The starting design was a 66-residue minibinder against a nucleotidyltransferase domain-containing protein from Microbacteriaceae. All structures and outcomes described here were computed, and none was measured.

Target sequence: MSEVVFSTVHGSRLYGFAHEGSDHDVFVVTDSHSRRVKHTITPDGIDTTEIGIWRFLQLALSGSHQSVEAVFSPVKVWGPAGDRYRSLIAGIQVGGPEVFDKYERTIRKFCYGDYKKRRHAARLYVNLIQLRRRSSITPALDPELISFCDIVASTLSGDDLARELDVYKPKEASA

Starting design: MSPAERERRRLERRKRRLSRRLFVLAEAVIDGDPGMSPATNRRQQAEAKAAYLEVRAQLEAVARLL

Structure prediction before any mutation:
Amino acid sequence: MSEVVFSTVHGSRLYGFAHEGSDHDVFVVTDSHSRRVKHTITPDGIDTTEIGIWRFLQLALSGSHQSVEAVFSPVKVWGPAGDRYRSLIAGIQVGGPEVFDKYERTIRKFCYGDYKKRRHAARLYVNLIQLRRRSSITPALDPELISFCDIVASTLSGDDLARELDVYKPKEASA
Amino acid sequence: MSPAERERRRLERRKRRLSRRLFVLAEAVIDGDPGMSPATNRRQQAEAKAAYLEVRAQLEAVARLL
């Protein structure tokens, strides 16, 4: 029975897409060396994903978007083991070619799905730009960016979004 | 090529131009340019937000015609 480092909501409730009928998903990081990802559903219907801190960090630093979103969640609830890892987690920067490539592959997969999948692809595109610029993300989107994800999902095909990935050329910071 | 096909191709080209513009504007809304002052960045983001709303409206209109 490993102590909790932190928990956070994830999914649409984290990004700002949530409505009253939205799923309630919780991500729980424990003080454990286990590499197993454990999924449970509580009697209240809350979908809980539990993962040990070292596997969690490995996934975040390799660009797994759910783990990255949890790293930068503004609504973490710190558990009994939180003090042990709080400074480490607060200092994480995420980026580099492997991470960017992982995000692009995930976006290309989602952009050919239904409305919700294409909306997630657009959100991940926003997060990818954030990662390239500052090595962090802001999971909760401003209203203009929520609107952007909705208009992309409602008006663009998967090929349209994939083409934007192909033509994107990040500006390099000078000095 | 029929007139209807020609019109559809025209609308598709406009949609592509508007889409490209939309993505450029969204990038400007996301974060500022680290090479510029915070005040300059805030002004540019506000201008980008206004332009974004206009491009979004035009993109929605074109998409409804397709």

Two binder helices lay against a mostly helical patch of the target. From helix 1, Leu22, Phe23, Ala26, Val29 and Ile30 covered a surface that included target Tyr125, Ile129, Leu145 and Phe148. Binder Lys15, Arg20, Glu27 and Asp31 formed salt bridges with target Asp160, Glu164, Arg133 and Arg134, respectively. Helix 2 ran along the target from Glu144 to Thr155. Each mutation was made in the current lead, initially this design, and judged against it.

## Design 1: L59M

L59M was predicted to be neutral. Leu59 in helix 2 had only grazed target Ile151 and Thr155, whereas the longer methionine reached Leu156. The added nonpolar contact brought no evident advantage, and leucine stayed.

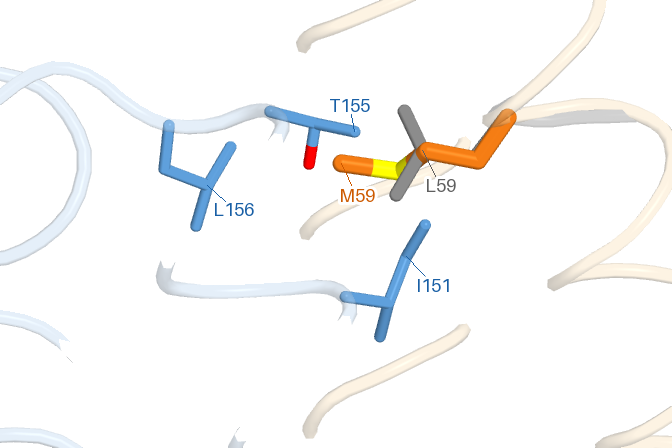
L59M is shown with the old side chain in gray, the new one in orange, and target Ile151, Thr155 and Leu156 in blue. Here and below, any dashes link polar atoms that lie close in one sampled model; only those that persist from model to model count as bonds in the text.

## Design 2: K49G

K49G was predicted to diminish binding and was dropped. Lys49 had rested against target Glu144, which glycine hardly reached, and helix 1 also lost contacts with target Arg133 and Leu145. Both the missing side chain and glycine's low helix propensity may have contributed.

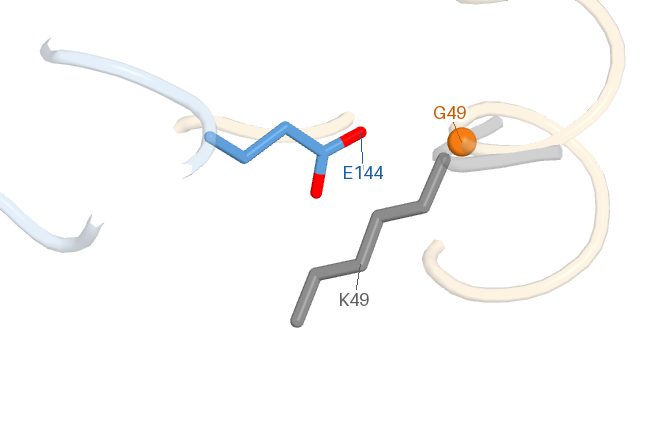
K49G is shown beside target Glu144.

## Design 3: S19Q

With S19Q, the design was less likely to bind, by the model, and was set aside. Ser19 in helix 1 had made marginal contact with target Leu156 and Glu164, while glutamine lay against Leu156 and Asp160. Fitting a long polar side chain there without a hydrogen bond may have cost more than the contact returned.

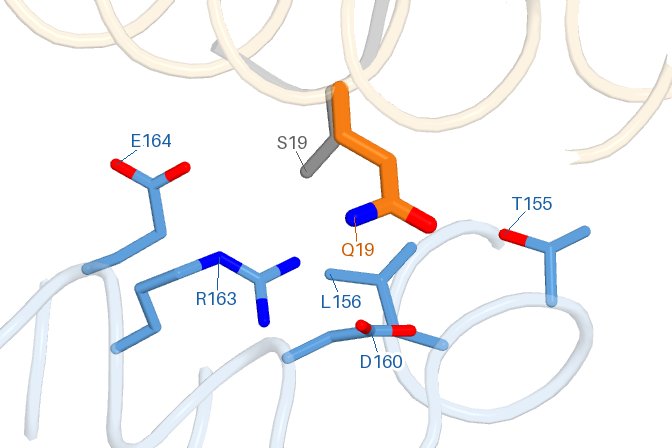
S19Q is shown among target Thr155, Leu156, Asp160, Arg163 and Glu164.

## Design 4: Y52F

The prediction for Y52F was neutral, leaving the current lead unchanged. Phenylalanine in helix 2 kept the ring against target Ser147 and Phe148 and also met Glu144, but lost the hydrogen bonds to Ser147 and the Phe148 backbone. The tyrosine hydroxyl thus appeared to offer little net benefit.

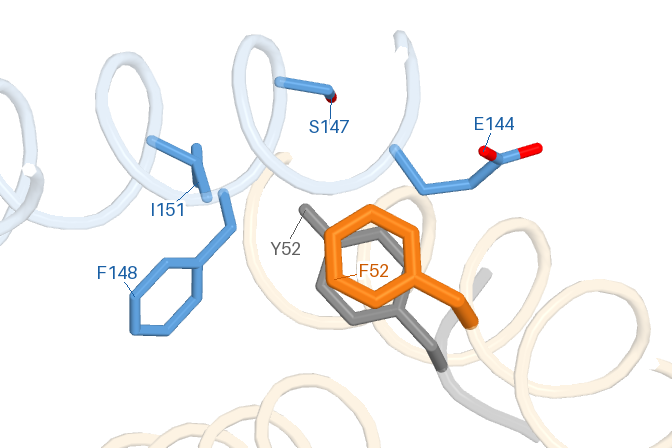
Y52F is shown with target Glu144, Ser147, Phe148 and Ile151.

## Design 5: S19T

S19T was predicted to boost binding, and this design became the current lead. Threonine settled against target Glu164, which serine had only brushed. Elsewhere, binder Lys49 gained a salt bridge to target Asp142, while binder Lys15 lost its bridge to Asp160. Threonine's extra methyl group may have filled a small space that accommodated glutamine poorly.

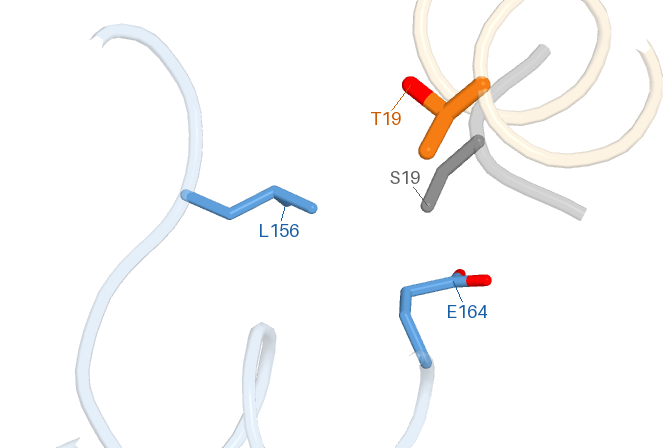
S19T is shown near target Leu156 and Glu164.

## Design 6: P38R

P38R left predicted binding about the same and was not kept. Neither proline nor arginine at this helix 2 position made steady contact with the target, so the new charge presumably had no partner.

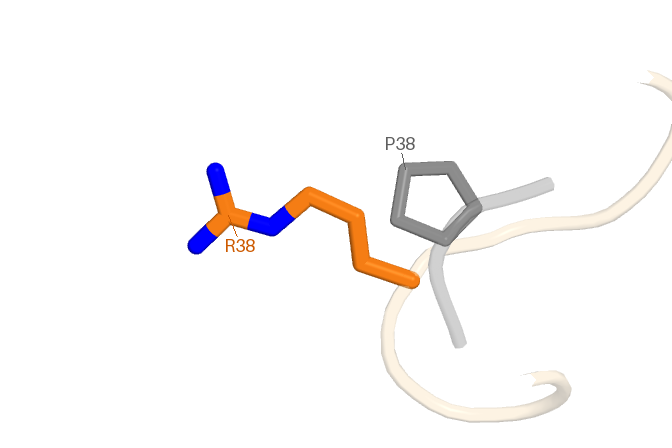
P38R is shown with no target residue near enough to draw.

## Design 7: F23A

F23A was predicted to be strongly deleterious and was discarded. Binder Phe23 had nestled among target Tyr125, Phe148, Val152, Glu164 and Leu165. The alanine design could not be placed reliably on the target, so its contacts were unknown. Removing the ring probably left this largely hydrophobic site unfilled.

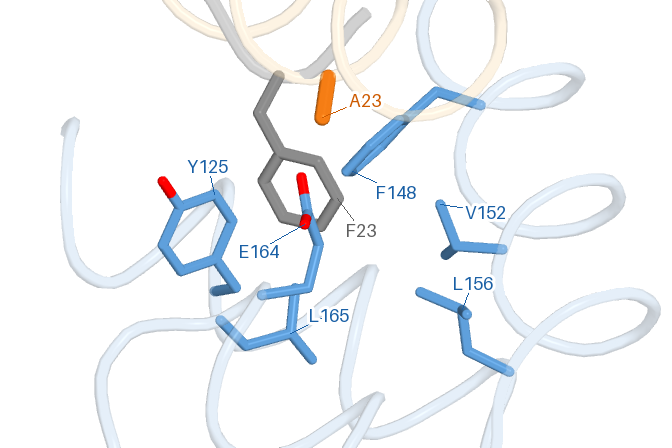
F23A is shown among target Tyr125, Phe148, Val152, Leu156, Glu164 and Leu165.

## Design 8: A4D

No appreciable change in binding was predicted for A4D, and alanine was retained. Near the start of helix 1, neither residue engaged the target consistently.

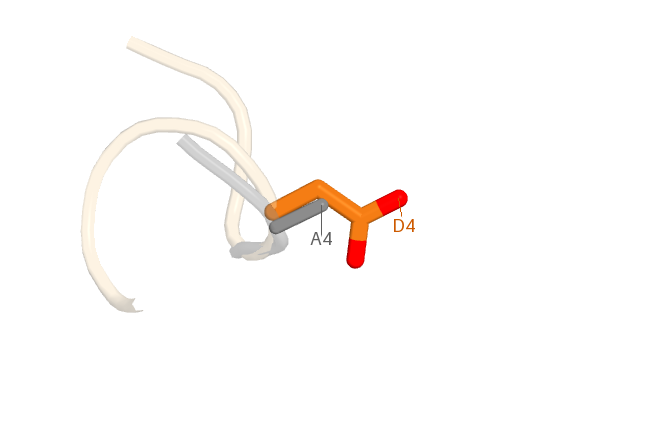
A4D is shown without target residues, as none lay close enough.

## Design 9: F23L

By the model, F23L made the design far less likely to bind, so Phe23 stayed. As with alanine, no dependable binding arrangement emerged. Hydrophobicity alone seemed insufficient in this lead, perhaps because leucine could not reproduce the fit of a flat ring against target Tyr125 and Phe148.

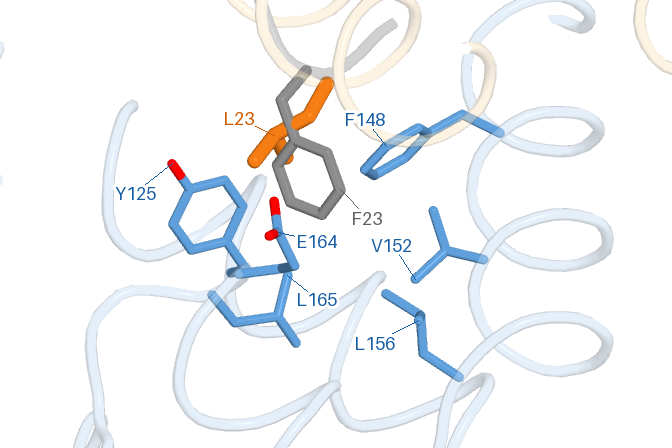
F23L is shown with target Tyr125, Phe148, Val152, Leu156, Glu164 and Leu165.

## Design 10: Y52L

Y52L was predicted to be highly beneficial and joined S19T in the current lead. Tyr52 had contacted and hydrogen-bonded to target Glu144, Ser147 and Phe148. With leucine, the binder shifted, placing residue 52 against target Thr155 and Leu156. Binder Thr19 now also reached Leu156, Arg16 met target Arg163, and Lys15 exchanged its contacts with target Thr155 for a salt bridge to Asp160.

Since Y52F had been neutral in the starting design, the gain probably came from replacing the ring with a smaller aliphatic group, which may have let the helices settle into a better fit.

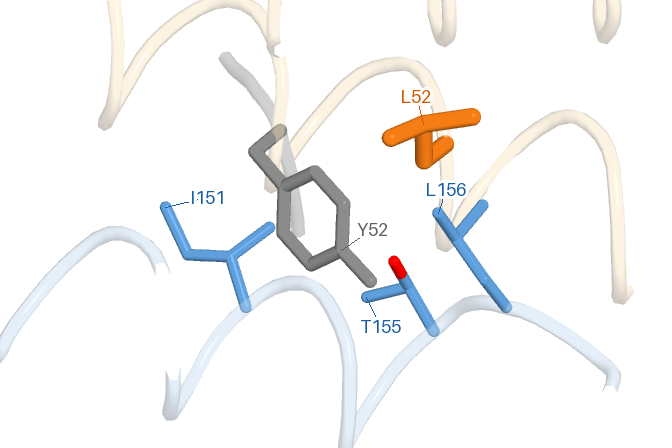
Y52L is shown with the old binder laid onto the new pose, beside target Ile151, Thr155 and Leu156.

## Design 11: E27R

E27R was predicted to be deleterious and was not adopted. Glu27 in helix 1 had formed a salt bridge with target Arg133. Arginine gained a hydrogen bond to target Tyr125 but brought positive charge close to Arg133. Turning attraction into repulsion likely outweighed the new bond.

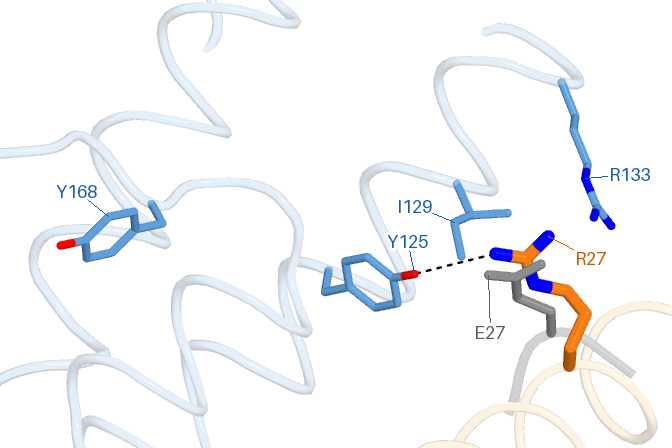
E27R is shown with target Tyr125, Ile129, Arg133 and Tyr168.

## Design 12: F23V

The predicted effect of F23V was neutral, and the current lead kept phenylalanine. Valine preserved contact with target Tyr125 and Glu164 but not Phe148, Val152 or Leu161. Binder Glu27 and Ile30 gained packing against target Arg133 and Gln130, respectively.

The contacts did not readily explain why valine was tolerated when alanine and leucine were not. Those mutations preceded Y52L, however, and the shifted binder may have depended less on the ring.

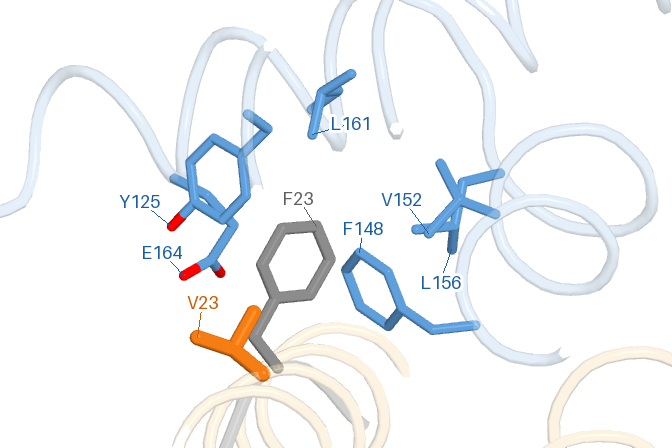
F23V is shown among target Tyr125, Phe148, Val152, Leu156, Leu161 and Glu164.

## Design 13: K49H

The K49H design was about as likely to bind as the current lead, by the model, and did not replace it. Since the shift, binder Lys49 had touched target Ile151 and paired with Asp150. Histidine kept only the Ile151 contact, suggesting that the salt bridge was dispensable.

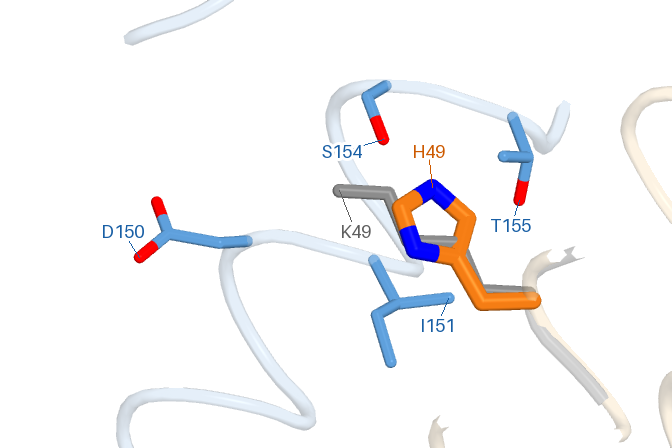
K49H is shown near target Asp150, Ile151, Ser154 and Thr155.

## Design 14: R42N

R42N was predicted to be neutral and was not carried forward. Arg42 in helix 2 had lain against target Glu144 in a salt bridge, whereas the shorter asparagine scarcely reached it. Charge pairs exposed to water often contribute little, which may have applied here.

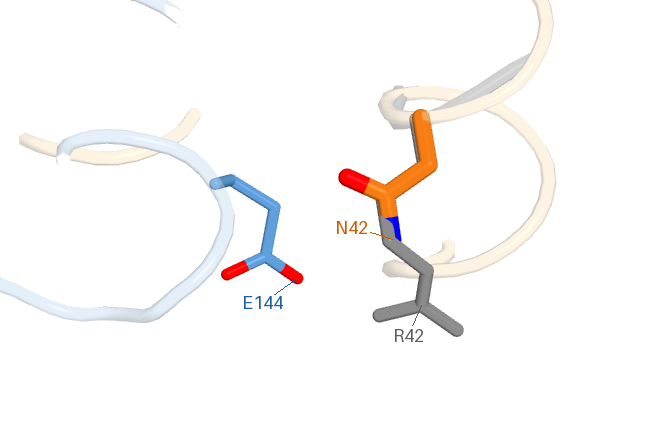
R42N is shown beside target Glu144.

## Design 15: L22V

L22V was predicted to diminish binding sharply and was rejected. Leu22 in helix 1 had spanned target Phe148 and Ile151, but valine reached only Phe148. The binder moved, its Val29 lost contact with target Asp142 and Glu144, and its Asp31 switched salt-bridge partners from target Arg133 to Arg134. Leucine's length probably helped hold the pose, and valine's weaker helix preference may have added to the loss.

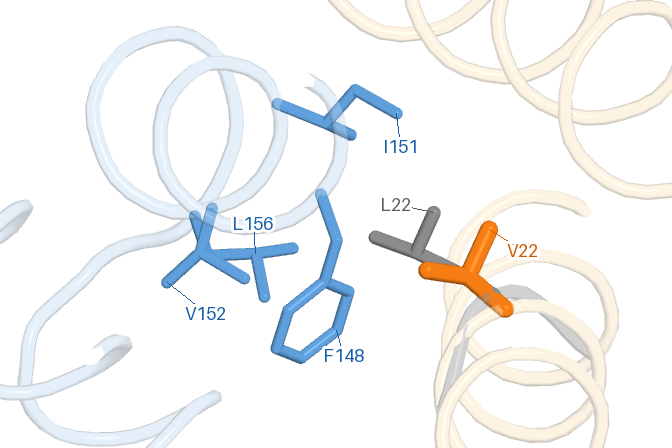
L22V is shown with target Phe148, Ile151, Val152 and Leu156.

## Design 16: P38S

Predicted binding was essentially unchanged by P38S, so proline remained. Serine formed a hydrogen bond with target Glu144, which proline had only skimmed, while binder Arg42 lost its salt bridge to that residue. One polar contact appeared to replace another.

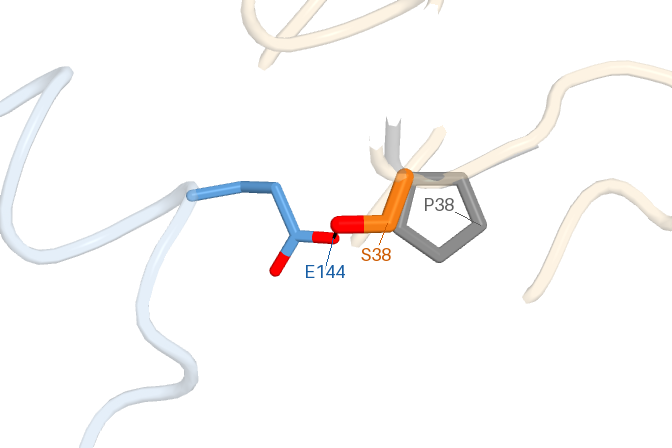
P38S is shown next to target Glu144.

## Final design and target preferences

The best design overall was S19T+Y52L. It had a confidently modelled interface and was predicted to be far more likely to bind than the starting design.

Final sequence: MSPAERERRRLERRKRRLTRRLFVLAEAVIDGDPGMSPATNRRQQAEAKAALLEVRAQLEAVARLL

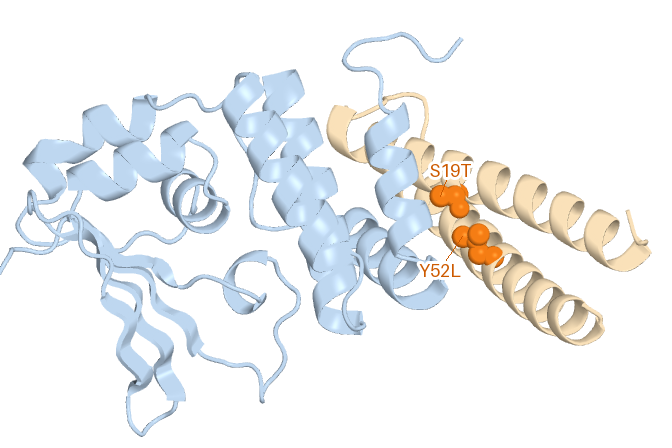
The final complex is shown with the target in pale blue, the binder in pale orange, and the S19T+Y52L side chains as orange spheres.

The predictions favored a hydrophobic face on binder helix 1, centred on target Phe148. Position 22 called for leucine's reach to both Phe148 and Ile151, and shortening it to valine was costly. Phenylalanine was the safest choice at position 23, although valine was tolerated after the shift. Binder Ala26, Val29 and Ile30 completed this face but were not varied. Near target Leu156, the predictions favored compact threonine at binder position 19 and leucine, rather than an aromatic residue, at 52.

Around this core, the model preferred glutamate to arginine at binder position 27, opposite target Arg133. Binder Lys15 and Arg20 complemented target Asp160 and Glu164, though neither was tested directly, while the salt bridges from positions 42 and 49 were individually expendable. Mutations at 4, 38 and 59 offered no predicted gain. The predictions argued chiefly against trimming the hydrophobic core, and also against glutamine at 19, glycine at 49 and a positive charge facing target Arg133.